# Substitutions in a minibinder against a DUF4304 protein

The target was a DUF4304 domain-containing protein from Rhodobacterales. Its binding site combined a patch of polar side chains on β-strands with loops carrying both hydrophobic and charged residues.

Target sequence: MRLLVMSKLIEVAMASKSRKLRKSFKLILEPAMAEAGYVVDCPNFRRDRGDTLDVVDIQFWKEGGAFILNVARYVGPLEGLNGFSVPRDRIEIGMLPALRQDRIGPTKSKRMEKLVGWYKFDDIWDDQDSLDKLSEEVVGLLPQLEAWLEDGSMTPNISPESSTYP

The starting minibinder, 76 residues long: SEEQEEYQLNALKKLNFILLGLDEKSYTDEQKEKVKNIIRKHLADNNIPANKQTKEQVEKLKEVVKKGIEKIKKEQ

Structure prediction before any mutation:
Amino acid sequence: MRLLVMSKLIEVAMASKSRKLRKSFKLILEPAMAEAGYVVDCPNFRRDRGDTLDVVDIQFWKEGGAFILNVARYVGPLEGLNGFSVPRDRIEIGMLPALRQDRIGPTKSKRMEKLVGWYKFDDIWDDQDSLDKLSEEVVGLLPQLEAWLEDGSMTPNISPESSTYP
Amino acid sequence: SEEQEEYQLNALKKLNFILLGLDEKSYTDEQKEKVKNIIRKHLADNNIPANKQTKEQVEKLKEVVKKGIEKIKKEQ
């Protein structure tokens, strides 16, 4: 009984670490993404321009205190994949092959940690000014994202990984 | 990595629920984990990268998941 209570308390504390960051994202990141043409459906952002569908998502670490962004561009009609009736506003990254798919993270993460390439915020989780600065840092990556979506340009914050390119 | 595998399996699970016309809210977390395990095993057995399925591979997986869900519901 005490171990179950402690486990539940740990789970609540871990979940609450992201609450303030998510609120910061709602105030800072979501408006910036909307201005760039994305429809906000957190944790997903979708920009459907007919012949392309751009998707960004925020992936939080299941244990809390870290996140990374996933990004993809889809091209062409999606109904050609087995006549799929997946609505374009319900597509998530990883469901279907993308033209380009990659991740956005900090430039200085290296192979020394389990979450190499993730933004870590566990040391600032309760510091609103630091969380807002982190949200502004993420907004500041939008030019890199636009360049990468267009032609796959590698940039400091978009790390290469095994291609998912169809 | 474990995090990327879990992310990818969650995406394929959601895709298959959509393709089969099933509502994830009607299933327990345990049942949804069983679905992810079915997907993991199928991809491994056929040496399919999870993010690079062909049209035919998506359709085949859908049928495998369909049969797996039918079995899961009968056992629950």

The binder met this site mainly through helix 1. Its Glu3 and Tyr7 lay toward the target's strands, while Leu15, Ile18 and Leu19 rested against loop residues, including the target's Phe84, Val86 and Met95.

In each round, a script made a substitution in the best design so far, called the template. Every structure and outcome here reflects how a prediction model saw the interface, and none was measured in a lab.

## Round 1: K55D

Replacing Lys55 in the binder's helix 3 with aspartate gave a predicted gain. The lysine had only grazed the target's Gly80. Aspartate settled against Gly80 and Phe84 and hydrogen-bonded to the backbone of Leu81, while the binder's Glu59 picked up a contact with target Asn82. A short side chain that accepts hydrogen bonds may have suited the loop's exposed backbone. K55D became part of the template.

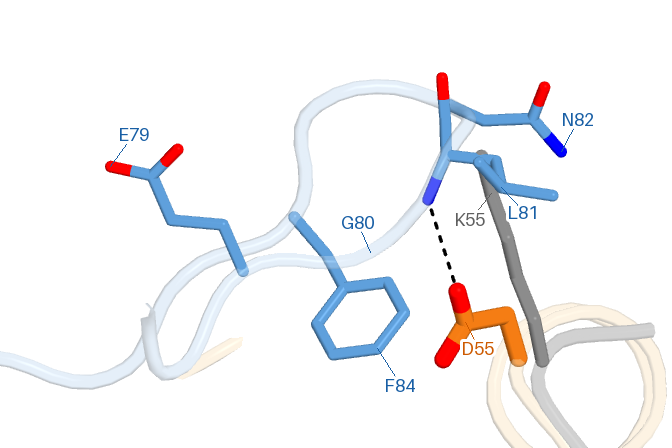
K55D beside target Gly80, Leu81 and Phe84, with the old side chain in gray, the new one in orange and target residues in blue. These views use one predicted model apiece and draw its polar contacts as dashes; the text goes by what most predictions agree on, which may be fewer bonds.

## Round 2: Y7R

With arginine in place of Tyr7 in helix 1, the binder was predicted to bind far worse. Tyrosine had hydrogen-bonded to the target's Asp57 and nestled among Asp57, Gln59, Asn70 and Ile93. Arginine could in principle pair with an aspartate, but the variant had no reliable placement, perhaps because a flexible chain could not replace the flat ring. The template kept Tyr7.

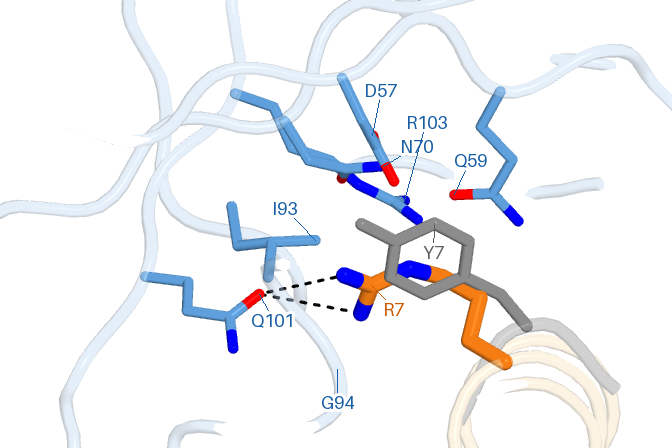
Y7R with target Asp57, Gln59, Asn70, Ile93 and Arg103.

## Round 3: Y7I

Isoleucine at binder position 7 brought a large predicted loss and was dropped. Short and β-branched, it had no hydroxyl to offer the target's Asp57, and probably lacked tyrosine's reach. The modelled complex was too uncertain to show new contacts.

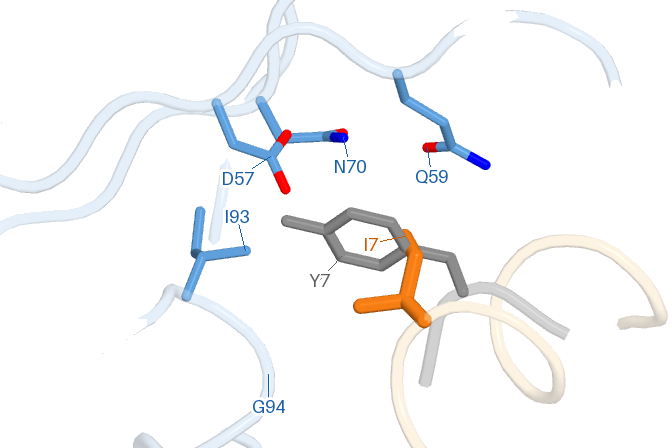
Y7I among target Asp57, Gln59, Asn70 and Ile93.

## Round 4: L15F

The modelled interface deteriorated sharply when Leu15, farther along the binder's helix 1, became phenylalanine. Leucine had leaned on the target's Met95. No dependable arrangement emerged for the variant, though one possibility was that the rigid ring crowded this loop. Leu15 stayed.

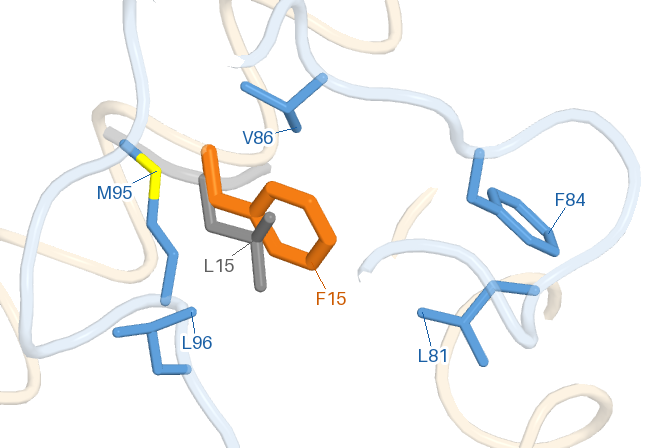
L15F near target Phe84, Val86 and Met95.

## Round 5: Y7W

Exchanging the binder's Tyr7 for tryptophan was predicted to be very harmful, and the template was unchanged. The variant could not be positioned with confidence. An aromatic ring alone was apparently insufficient: the indole is bulkier, and its hydrogen-bond donor sits differently from the hydroxyl that had reached target Asp57.

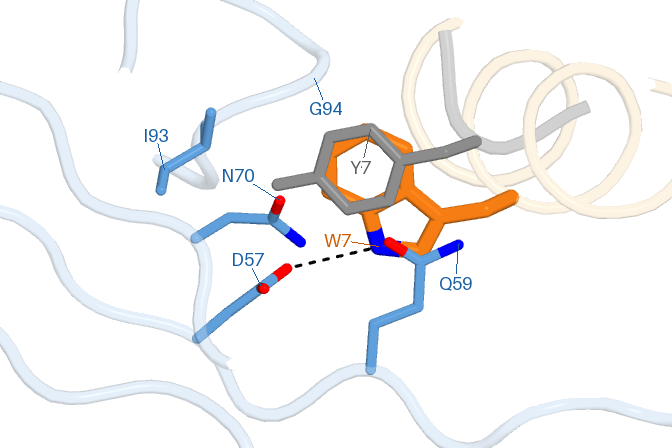
Y7W alongside target Asp57, Gln59, Asn70 and Ile93.

## Round 6: Y7N

A binder with asparagine at position 7 was far inferior by the score and was set aside. Its contacts could not be read reliably. Asparagine can donate hydrogen bonds, but it was probably too short to reach the target's Asp57 or cover Ile93 as tyrosine had.

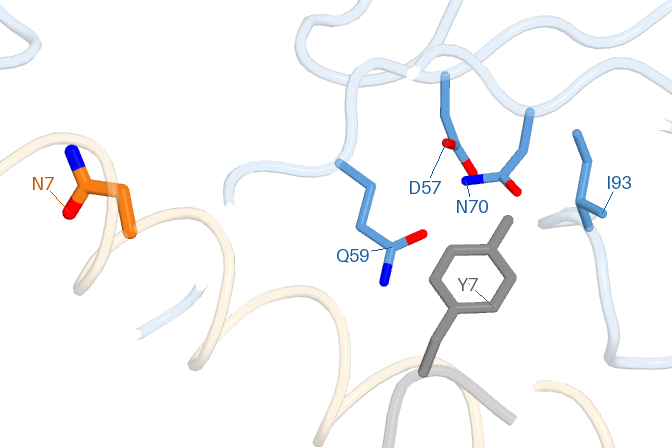
Y7N overlaid on the template's pose, with target Asp57, Gln59, Asn70 and Ile93.

## Round 7: Q4H

Changing Gln4, near the start of the binder's helix 1, to histidine left the score about level. In the template, glutamine hydrogen-bonded to the target's Arg103 and Glu161 and lay against Tyr165. Histidine kept the Glu161 bond and the Tyr165 contact, lost the Arg103 bond and added packing against Glu161. These changes may have cancelled out, and the template retained Gln4.

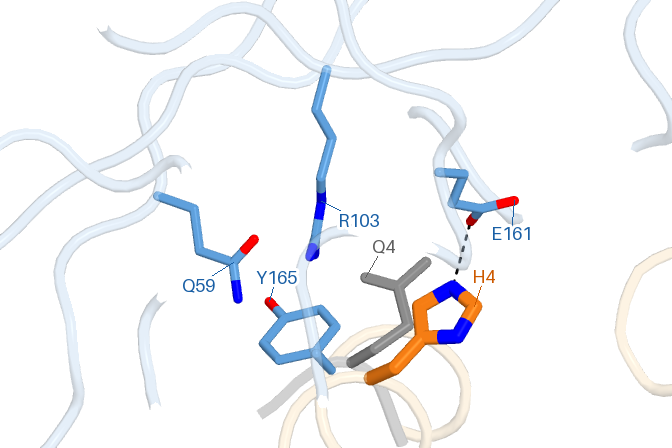
Q4H next to target Arg103, Glu161 and Tyr165.

## Round 8: Y7L

A large predicted loss followed the substitution of leucine for the binder's Tyr7, so tyrosine remained. No trustworthy binding geometry was found. Leucine suits helices better than isoleucine does, which suggested that β-branching alone had not explained round 3. Both lacked the ring and the hydroxyl that had engaged target Asp57.

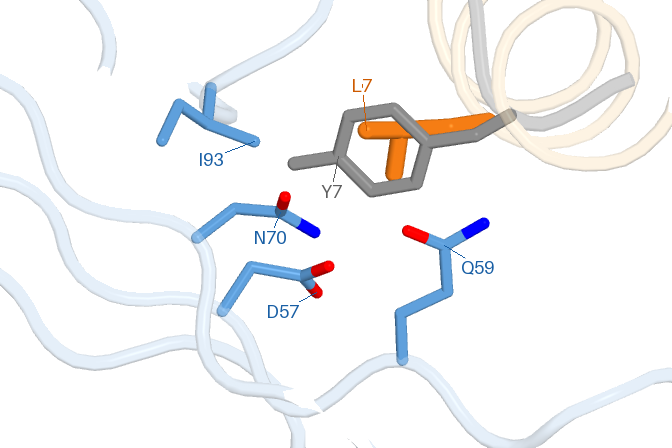
Y7L with target Asp57, Gln59, Asn70 and Ile93.

## Round 9: K52R

Turning Lys52, in a binder loop, into arginine gave a design predicted to bind worse. Lysine had just brushed the target's Pro97, and arginine made no consistent contact with the target. So small a difference in contacts did not explain the result. K52R was discarded.

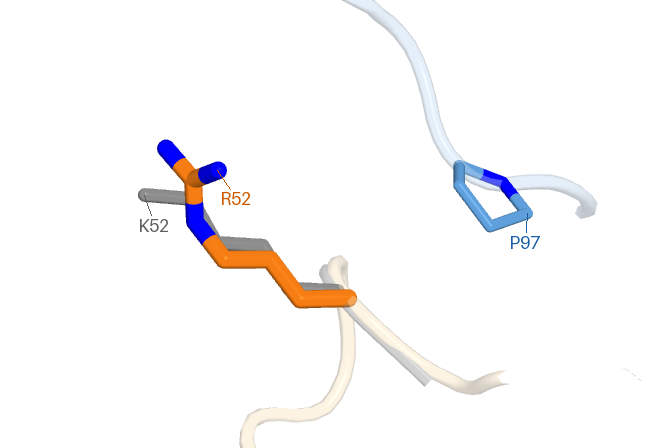
K52R and the target's Pro97.

## Round 10: L15Y

Tyrosine in place of the binder's Leu15 made the modelled interface deteriorate severely. Where leucine had touched target Met95, the variant offered no clear picture. Tyrosine may have shared phenylalanine's difficulty with bulk, while also bringing a hydroxyl to a hydrophobic patch. The template held on to leucine.

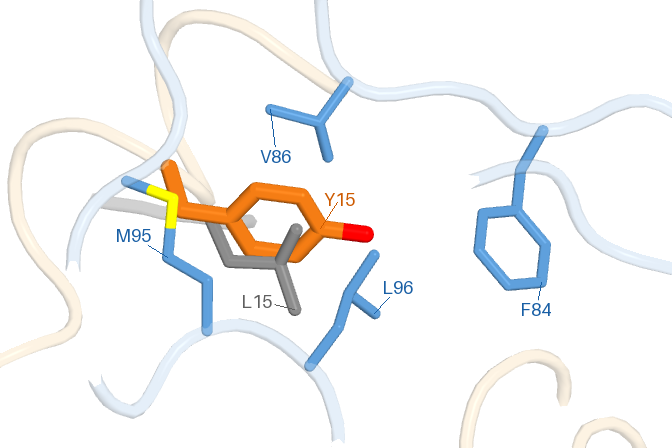
L15Y superimposed on the template's pose, near target Phe84, Val86, Met95 and Leu96.

## Round 11: L15M

With methionine at position 15, the binder was predicted to bind much worse, and the change was not kept. Its position on the target was uncertain too. Because methionine is flexible, hydrophobic and close to leucine in volume, bulk could not account for all three losses here. Leucine's compact, branched shape seemed to matter, either against target Met95 or within the binder's own fold.

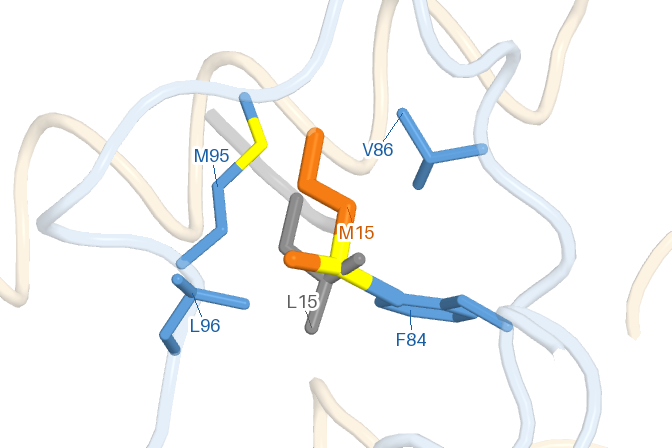
L15M beside target Phe84, Val86, Met95 and Leu96.

## Round 12: L19E

Substituting glutamate for Leu19 in the binder's helix 1 was predicted to be highly harmful. Leucine had rested on the target's Phe84, whereas the variant found no convincing fit. Burying a carboxylate against a nonpolar ring costs favorable interactions with water, a likely reason for the loss. Leu19 was retained.

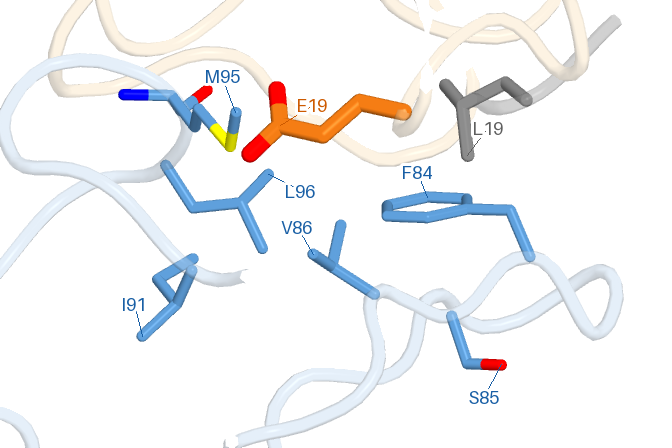
L19E laid onto the template's pose, with target Phe84, Val86 and Met95.

## Round 13: Q8T

Threonine at the binder's Gln8, also in helix 1, produced a steep predicted loss and was rejected. Glutamine had hydrogen-bonded to the backbone of target Gly94, and threonine's contacts could not be assigned. Its shorter reach and weaker preference for helices might both have contributed.

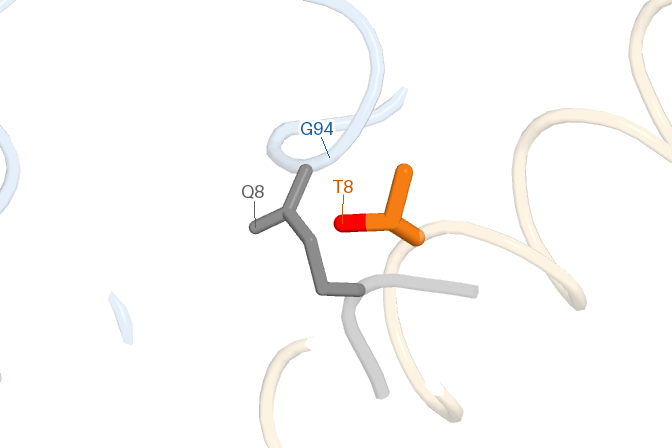
Q8T and the target's Gly94.

## Round 14: Q8L

The design with leucine replacing the binder's Gln8 was also far inferior by the score, leaving the template as it was. Again, the complex was poorly defined. Leucine favors helices, so a better shared explanation for rounds 13 and 14 was the loss of a long polar side chain near target Gly94.

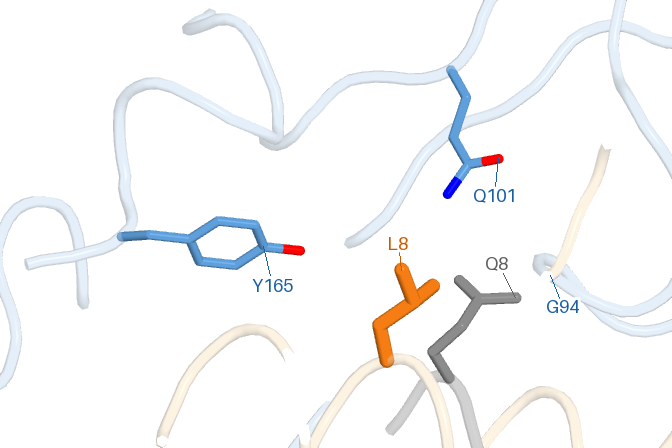
Q8L overlaid on the template's pose, with target Gly94, Gln101 and Tyr165.

## Round 15: Q4Y

When the binder's Gln4 became tyrosine, the modelled interface improved. Glutamine's hydrogen bonds to target Arg103 and Glu161 gave way to packing against both, the Tyr165 contact went, and tyrosine hydrogen-bonded to target Gln101. A ring tipped with a hydroxyl may have supplied reach and surface that glutamine and histidine lacked.

Nearby, the binder's Glu3 traded its hydrogen bond to target Trp61 for one to Gln59 and a salt bridge with Arg103. The binder's Gln8 lost its bond to target Gly94, suggesting that this bond alone did not explain the losses at position 8. Q4Y joined the template.

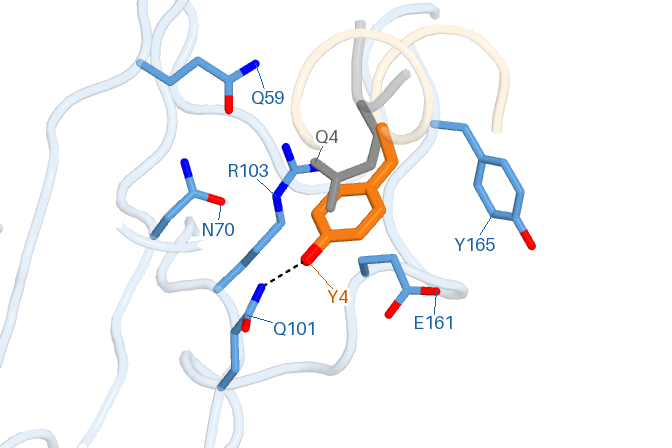
Q4Y among target Gln59, Gln101, Arg103, Glu161 and Tyr165.

## The final design: Q4Y/K55D

The best design overall carried Q4Y/K55D. It was predicted to bind better than the starting binder, and its interface was modelled with confidence.

Final sequence: SEEYEEYQLNALKKLNFILLGLDEKSYTDEQKEKVKNIIRKHLADNNIPANKQTDEQVEKLKEVVKKGIEKIKKEQ

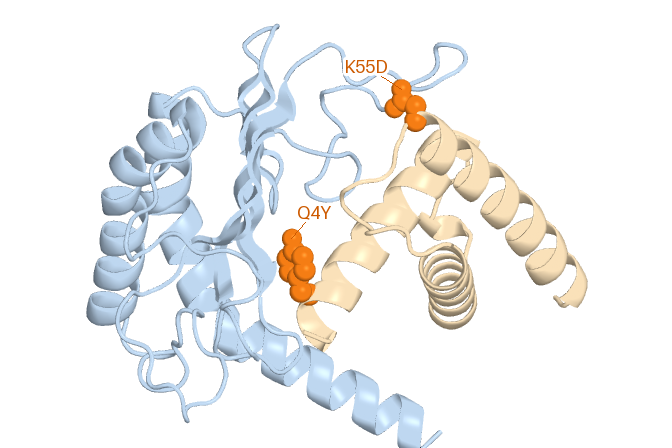
The whole final complex, with the target in pale blue, the binder in pale orange and the Q4Y/K55D side chains as orange spheres.

## What this target wants from a binder

At the target's strands, the predictions favored rings with polar tips: binder Tyr7, bonded to target Asp57 and Asn70, and binder Tyr4, bonded to target Gln101. Along the loops, they favored leucine at binder positions 15 and 19, against target Met95 and Phe84 respectively. Aspartate was preferred to lysine at binder position 55, where it packed against target Leu81 in the final model.

Other contacts were never tested by substitution. The binder's Glu3 and Lys14 formed salt bridges with target Arg103 and Glu92, its small Ala11 sat against target Gly94, and its Ile18 met target Val86 and Arg90.

The predictions strongly disfavored every replacement tried for the binder's Tyr7, Gln8 and Leu15, as well as glutamate at position 19. Arginine at position 52 carried a smaller penalty. Even similar residues, such as tryptophan for Tyr7 or methionine for Leu15, fared poorly, so the models appeared to favor a precise side-chain shape as well as suitable chemistry.